# Changing a nanobody against a RelE/ParE family toxin

The target is a type II toxin-antitoxin system RelE/ParE family toxin from Chitinophagaceae.

Target sequence: MAHTIVITPFAHNDEYEAYTWYEEQRIGLGEELLKELETAYQKISNNPEHYSFIDERKELRDFLIHRFPYLVVYRINGNTVEIIAVHHGKKHPSKKHGDKK

Starting nanobody, numbered sequentially along the chain: QVQLQESGGGSVQAGGSLRLSCVASGSPFRFYRIDWYRQAPGKQRELVAGIRGSGSTKYGDFVKGRFTISRDNAKNTVYLQMDSLKPEDTAVYYCAAGPPLSPAGQYDYWGHGTQVTVSS

Here is the predicted structure of the unmutated complex.
Amino acid sequence: MAHTIVITPFAHNDEYEAYTWYEEQRIGLGEELLKELETAYQKISNNPEHYSFIDERKELRDFLIHRFPYLVVYRINGNTVEIIAVHHGKKHPSKKHGDKK
Amino acid sequence: QVQLQESGGGSVQAGGSLRLSCVASGSPFRFYRIDWYRQAPGKQRELVAGIRGSGSTKYGDFVKGRFTISRDNAKNTVYLQMDSLKPEDTAVYYCAAGPPLSPAGQYDYWGHGTQVTVSS
Repeated sequence: MAHTIVITPFAHNDEYEAYTWYEEQRIGLGEELLKELETAYQKISNNPEHYSFIDERKELRDFLIHRFPYLVVYRINGNTVEIIAVHHGKKHPSKKHGDKK
Repeated sequence: QVQLQESGGGSVQAGGSLRLSCVASGSPFRFYRIDWYRQAPGKQRELVAGIRGSGSTKYGDFVKGRFTISRDNAKNTVYLQMDSLKPEDTAVYYCAAGPPLSPAGQYDYWGHGTQVTVSS
């Protein structure tokens, strides 16, 4: 069954920044980004354990969305999928995730 | 920040029509999903209709065919056209804005509400 999606404040800000950037490039392009994100969230909601972990603690997963170079970072908490971040792919969250390290 | 202001409420006889407006100010209006909720005395809030920046819509089960949600992104406004009104539609109607892709029930901003009263 589908999991409930919860968007964290940090991920919400990521969506806003990505949307705004693409709207500045072409009116309507941010809407296309949101549509691809919606498709990604639906796929994650329906089968959240299908996609690979991105961390050593086995807590976070990512999903590359269609057309746009963005990764959805999420975790599963019971019947809820928490969307943690929506990153541009060039800022890959892998081993370089904590620049503070 | 987004601020939301509802208008267009009032009293009508059963069978009548009203058009509610929700005007947003602040952050890019087109980004947010805007939903209408209603709350009658002694009842919980219930989803009436929602619309995304793309124009995609959804409706609560009880609305089917009677209400139409639309948005005018140039005016930062979402409309709820309510036709064939019944006394049970009497409620305070609220608009709410939330993350564009969240399920209903996750909202960052709420308006103050506008009263709709339908008399028999």

Every structure and binding effect described here is computed rather than measured.

## Ser102Arg

Problem: Is predicted binding worse or better with Ser102Arg in the binder's CDR3?

Solution: Worse. Ser102 only grazes target Ile7, whereas arginine packs against it. However, binder Pro103 leaves target Ile5, and binder Gln106 loses its hydrogen bond to the Ile7 backbone. The long side chain may displace the loop from this target strand.

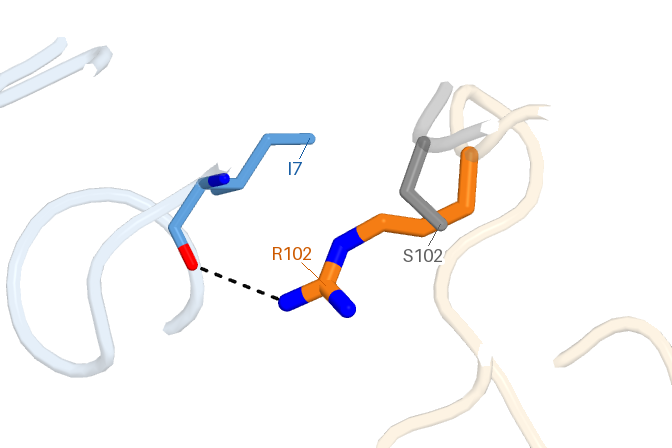
Ser102Arg beside target Ile7, with the old side chain gray, the new one orange and target residues blue. The close-ups each come from a single predicted structure, whose polar contacts are dashed; only those that persist from model to model count as bonds in the text.

## Leu101Gly

Problem: Does Leu101Gly, in CDR3, leave the binder better or worse off than the best design so far?

Solution: Worse, in the prediction. Leu101 rests against Leu37, Glu38 and Tyr41 on a target helix, while the glycine mutant cannot be placed reliably. Removing the side chain probably takes away a hydrophobic anchor and loosens the loop.

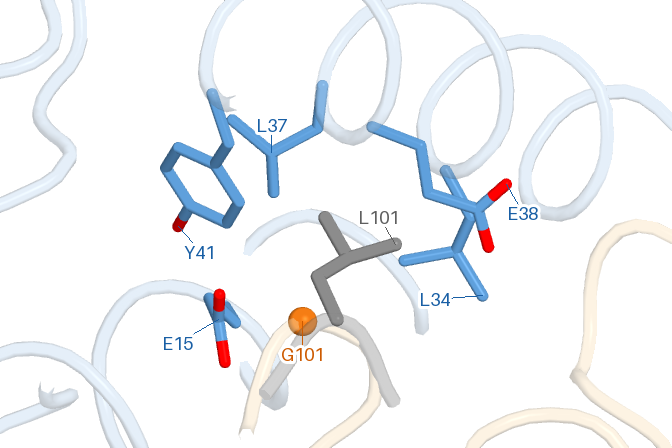
Leu101Gly with target Leu34, Leu37, Glu38 and Tyr41.

## Gln106Glu

Problem: How does the CDR3 mutant Gln106Glu compare with the best design so far in expected affinity?

Solution: It matches it closely. Gln106 hydrogen-bonds to the backbone of target Ile7. Glutamate, similar in shape but charged, keeps no stable contact, suggesting that this bond contributes little here.

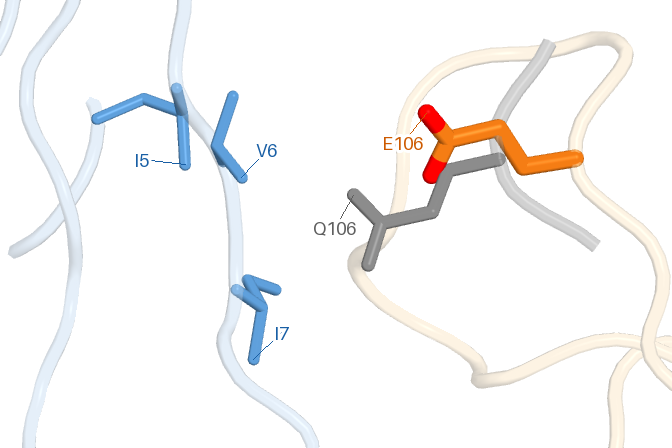
Gln106Glu beside target Ile5, Val6 and Ile7.

## Gln106Val

Problem: True or false: Gln106Val is predicted to bind less tightly than the best design so far.

Solution: False; binding is roughly equal. Valine's side chain cannot hydrogen-bond to target Ile7 and finds no lasting partner, and binder Pro103 slips off target Ile5. Position 106 thus seems to tolerate both charged and nonpolar replacements.

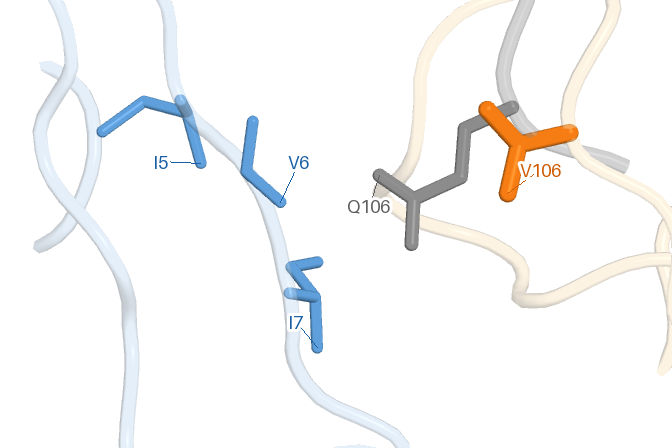
Gln106Val beside target Ile5, Val6 and Ile7.

## Phe31Leu and Ser102Arg

Problem: How does Phe31Leu in CDR1, with Ser102Arg, stack up against the best design so far?

Solution: Far behind it in predicted binding. Phe31 nestles among target His12, Glu15, Tyr16, Tyr19 and Leu34, and Ser102 brushes target Ile7, but the mutant has no dependable pose. Ser102Arg alone costs less, so losing the broad aromatic ring probably adds to the damage.

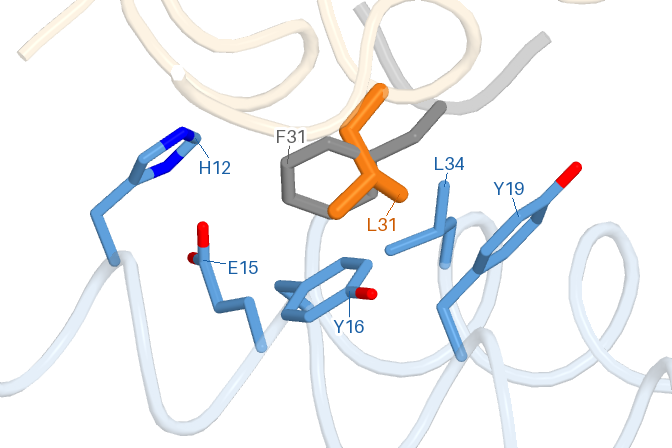
Phe31Leu among target His12, Glu15, Tyr16, Tyr19 and Leu34.

## Gly53Leu

Problem: Does Gly53Leu, in CDR2, reduce predicted binding?

Solution: No, binding holds. Glycine scarcely reaches target Glu31, while leucine lies against both Glu31 and Leu34. There appears to be room here, but filling it brings no clear benefit. The starting nanobody remains the best design so far.

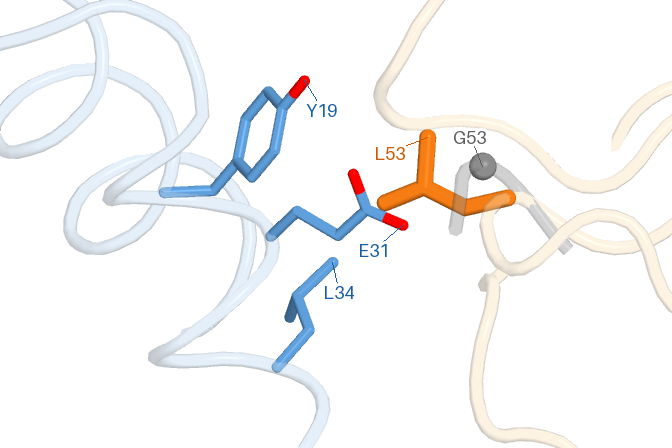
Gly53Leu near target Tyr19, Glu31 and Leu34.

## Gly53Ser and Pro103Thr

Problem: Is predicted binding worse or better with Gly53Ser and the CDR3 change Pro103Thr?

Solution: Far better, and both changes carry forward. Ser53 turns a faint contact with target Glu31 into a hydrogen bond. Where Pro103 simply leans on target Ile5, Thr103 bonds to that residue's backbone, including through its own main chain. Binder Ser102 also gains a hydrogen bond to the Ile5 backbone, and binder Arg30 a salt bridge to target Glu31.

Proline lacks a backbone NH, so replacing it plausibly helps CDR3 pair with the target strand. Neither change is tested alone, however, so the credit belongs to the pair.

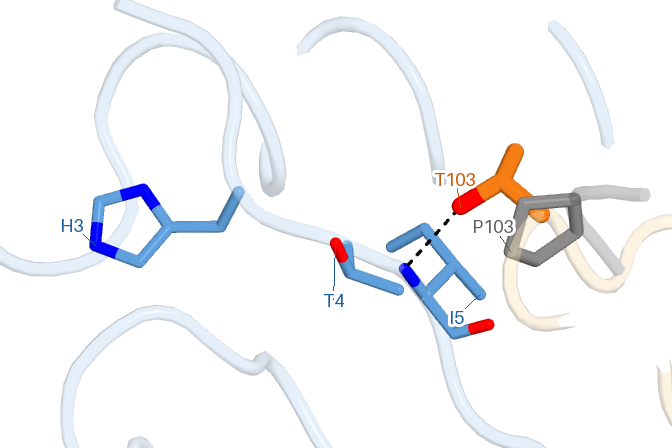
Pro103Thr alongside target His3, Thr4 and Ile5.

## Tyr32Leu

Problem: Does Tyr32Leu, in CDR1, leave the binder better or worse off than the best design so far?

Solution: Worse, by prediction. Tyr32 packs against target His12, which leucine hardly reaches. Binder Ser102 and Thr103 gain packing on the target strand, but binder Ser53 loses its bond to Glu31, and binder Pro100 and Gln106 leave target Leu34 and Val6, respectively. An aromatic ring seems the better partner for the histidine.

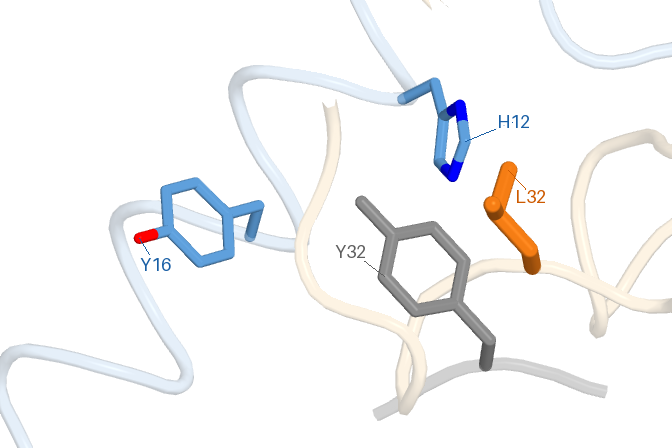
Tyr32Leu facing target His12 and Tyr16.

## Pro99Leu

Problem: How does the CDR3 mutant Pro99Leu compare with the best design so far in expected affinity?

Solution: It outperforms it and takes its place. Both proline and leucine contact target Ile7 and His12, and binder Arg30 actually loses its salt bridge to target Glu31. The contacts therefore do not explain the gain, though leucine may fit more snugly between the target's strand and helix.

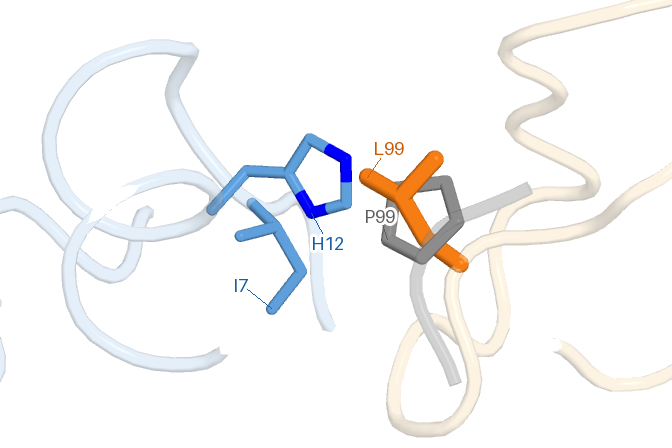
Pro99Leu next to target Ile7 and His12.

## Ser53Gly and Asp108Pro

Problem: True or false: Ser53Gly with the CDR3 change Asp108Pro is predicted to bind less tightly than the best design so far.

Solution: False; it is expected to bind more tightly, and both changes are kept. Ser53 by now only skims target Glu31, as does the restored glycine. Asp108 packs against target His12 and hydrogen-bonds to it; proline keeps just the packing.

Binder Tyr32 now bonds to His12 and contacts target Tyr16, and binder Leu101 reaches target Leu34, although binder Phe31 leaves His12. The histidine's exchange of partners may help, but the two changes cannot be judged separately.

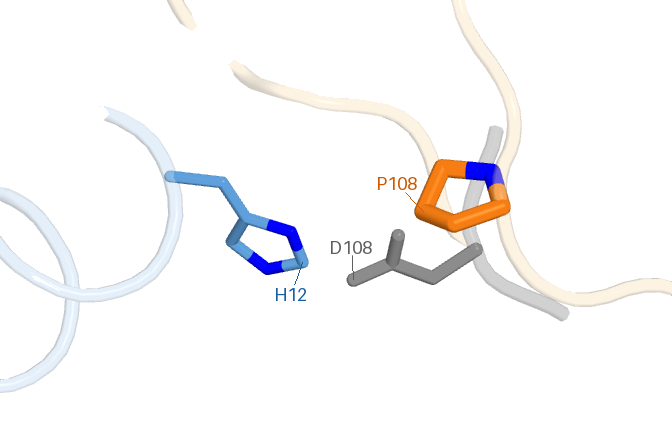
Asp108Pro beside target His12.

## Gly53Pro and Pro100Leu

Problem: How does Gly53Pro, with Pro100Leu in CDR3, stack up against the best design so far?

Solution: Far behind it in predicted binding. Gly53 and Pro100 only brush target Glu31 and Leu34, respectively, yet the mutant yields no trustworthy pose. Such light contacts hardly explain the loss. Adding one proline and removing another may distort the loops, and either could be responsible.

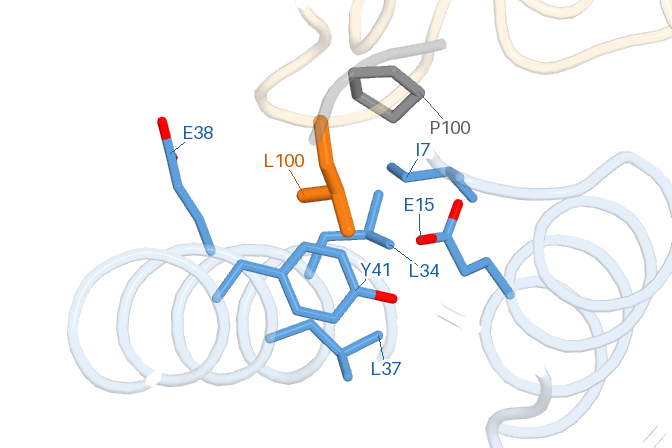
Pro100Leu with target Ile7, Leu34, Leu37, Glu38 and Tyr41.

## Pro28Phe and Leu99Thr

Problem: Does Pro28Phe in CDR1, together with Leu99Thr, reduce predicted binding?

Solution: Yes, sharply. Pro28 sits against target Tyr16 and Tyr19; phenylalanine keeps Tyr16 but trades Tyr19 for Thr20 and Glu24. Thr99, smaller and more polar than leucine, retains target His12 but loses Ile7. Binder Tyr32 also loses its hold on His12, and binder Leu101 leaves target Leu34. The pair seems to unsettle the central packing.

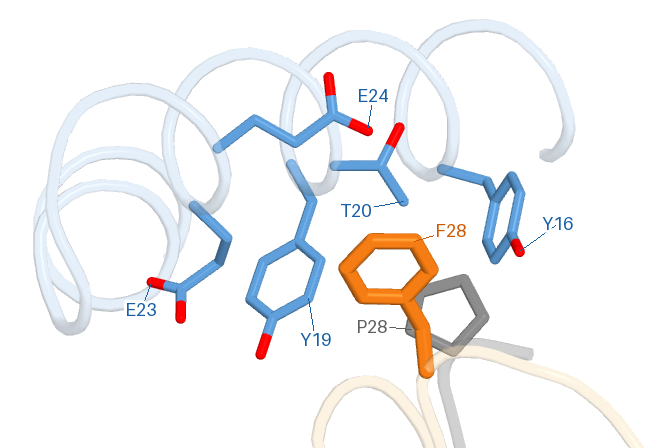
Pro28Phe near target Tyr16, Tyr19, Thr20 and Glu24.

## Tyr32Pro

Problem: Is predicted binding worse or better with Tyr32Pro?

Solution: Far worse. Tyr32 hydrogen-bonds to target His12 and packs against both it and Tyr16, whereas the mutant has no reliable placement. Like leucine, proline lacks the ring and hydroxyl, and its constrained backbone may also bend CDR1 out of shape.

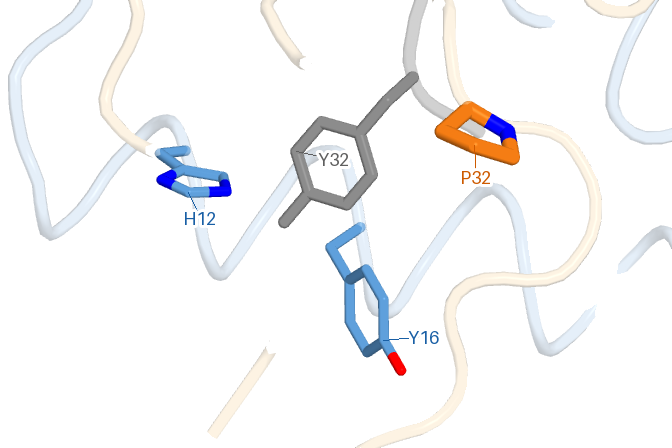
Tyr32Pro, overlaid on the earlier design's pose, with target His12 and Tyr16.

## Arg30Val and Ser102Ile

Problem: Do Arg30Val in CDR1 and Ser102Ile leave the binder better or worse off than the best design so far?

Solution: Far worse, in the prediction. Arg30's salt bridge to target Glu23 gives way to valine's glancing contact with Tyr19. Ser102 bonds to the target Ile5 backbone and packs against Ile7, while isoleucine holds neither.

Binder Pro100 gains packing on target Leu34, but binder Phe31 leaves that residue, binder Tyr32 leaves target Tyr16, and binder Thr103 loses its main-chain pairing with Ile5. Both changes remove polar interactions, so either may contribute.

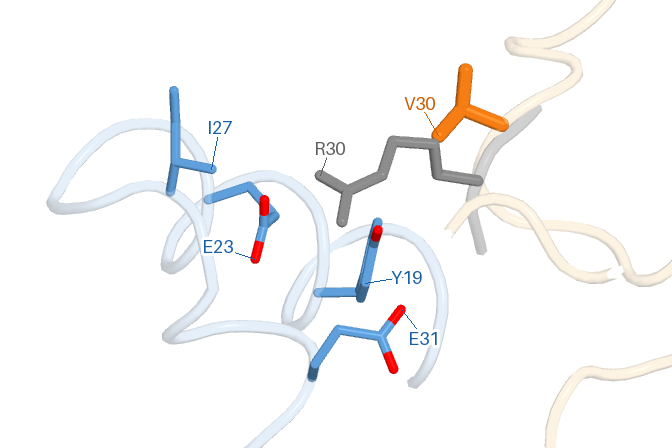
Arg30Val near target Tyr19, Glu23 and Glu31.

## Arg30Asn and Leu99Tyr

Problem: How does Arg30Asn with Leu99Tyr compare with the best design so far in expected affinity?

Solution: It falls short. The short, neutral asparagine gives up the salt bridge to target Glu23 and merely grazes Tyr19 and Glu31. Tyr99 keeps leucine's partners, target Ile7 and His12. Binder Phe31 regains His12, but binder Tyr32, Leu101 and Gln106 lose packing on target Tyr16, Leu34 and Ile7, respectively. The missing charge, the larger ring or both could be to blame.

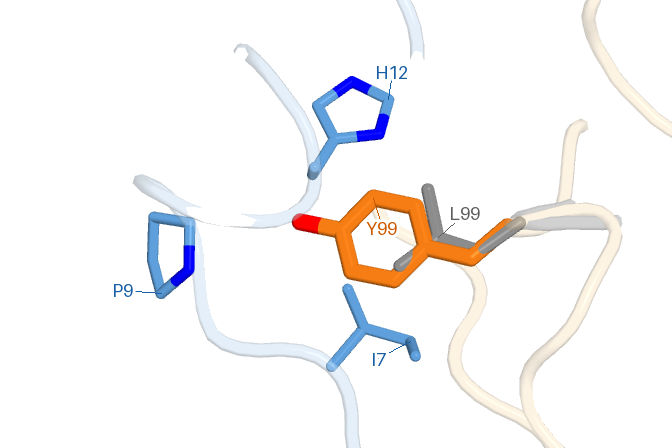
Leu99Tyr beside target Ile7, Pro9 and His12.

## Gly53Ser and Leu101Val

Problem: True or false: Gly53Ser with Leu101Val is predicted to bind less tightly than the best design so far.

Solution: True. Ser53 adds only a faint touch of target Tyr19 to glycine's weak contact with Glu31. Val101 keeps target Glu38 and Tyr41 but loses Leu34 and Leu37, although binder Pro100 settles against Leu34. Valine's shorter reach is a plausible cause, consistent with Leu101Gly, though it is not isolated here.

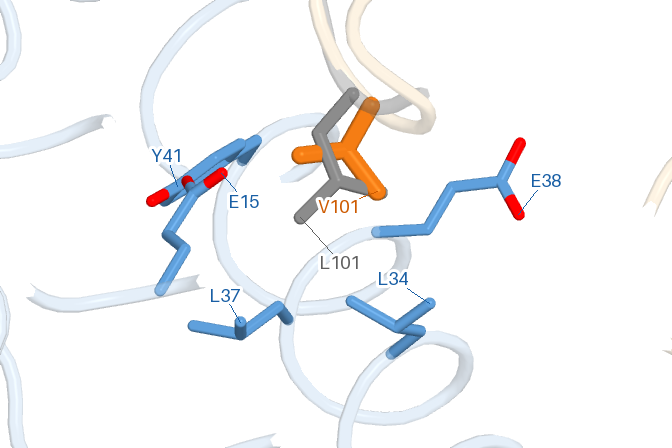
Leu101Val with target Leu34, Leu37, Glu38 and Tyr41.

## Phe31Leu and Tyr32Leu

Problem: How does Phe31Leu with Tyr32Leu stack up against the best design so far?

Solution: Far behind it in predicted binding. Phe31 contacts target Glu15, Tyr16, Tyr19 and Leu34, while Tyr32 holds target His12 and Tyr16. With both rings gone, no convincing pose emerges. As earlier mutants suggest, hydrophobicity alone seems insufficient at these positions.

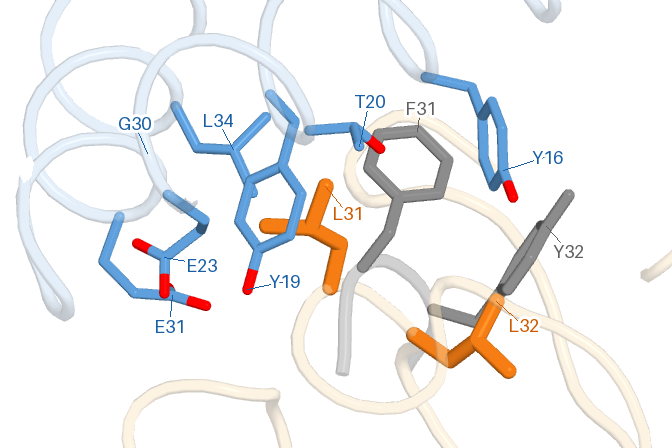
Phe31Leu and Tyr32Leu, overlaid on the earlier design's pose, near target Tyr16, Tyr19 and Leu34.

## What this target wants from a binder

The best design overall carries Pro99Leu, Pro103Thr and Asp108Pro, with position 53 back to glycine. It has a confidently modelled interface and is predicted to bind far better than the starting nanobody.

Final sequence: QVQLQESGGGSVQAGGSLRLSCVASGSPFRFYRIDWYRQAPGKQRELVAGIRGSGSTKYGDFVKGRFTISRDNAKNTVYLQMDSLKPEDTAVYYCAAGLPLSTAGQYPYWGHGTQVTVSS

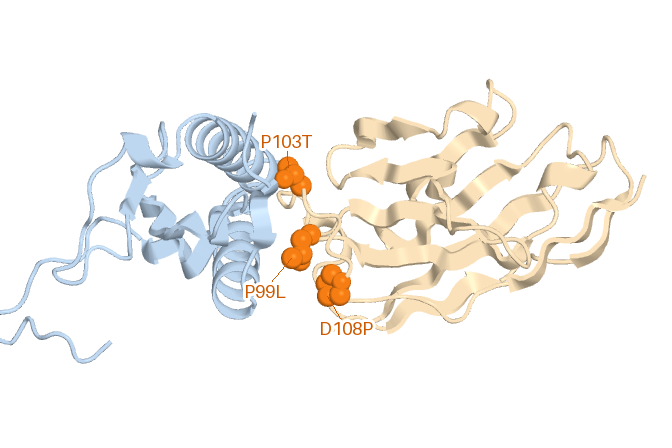
The final complex, with the target pale blue, the binder pale orange and side chains that differ from the start as orange spheres.

In CDR1, the predictions favor aromatic Phe31 and Tyr32 against the target's helical surface around His12, Tyr16, Tyr19 and Leu34. Compact Pro28 beside the target tyrosines and positively charged Arg30 opposite target Glu23 also look worth keeping, although each is only replaced alongside another change.

In CDR3, they favor leucine at 99, against target Ile7 and His12, and at 101, reaching target Leu34, Leu37, Glu38 and Tyr41. Small, polar Ser102 and Thr103, together with the Ala104 backbone, hydrogen-bond to the target strand at Ile5, while binder Pro108 rests against target His12. Binder position 106 appears tolerant, at least in the starting design, and 53 accepts glycine, serine or leucine.

The predictions argue against removing the CDR1 rings, shortening Leu101, placing bulky residues at 102 or combining Gly53Pro with Pro100Leu. They favor a binder that packs against the target's helices while pairing with the backbone of its strand.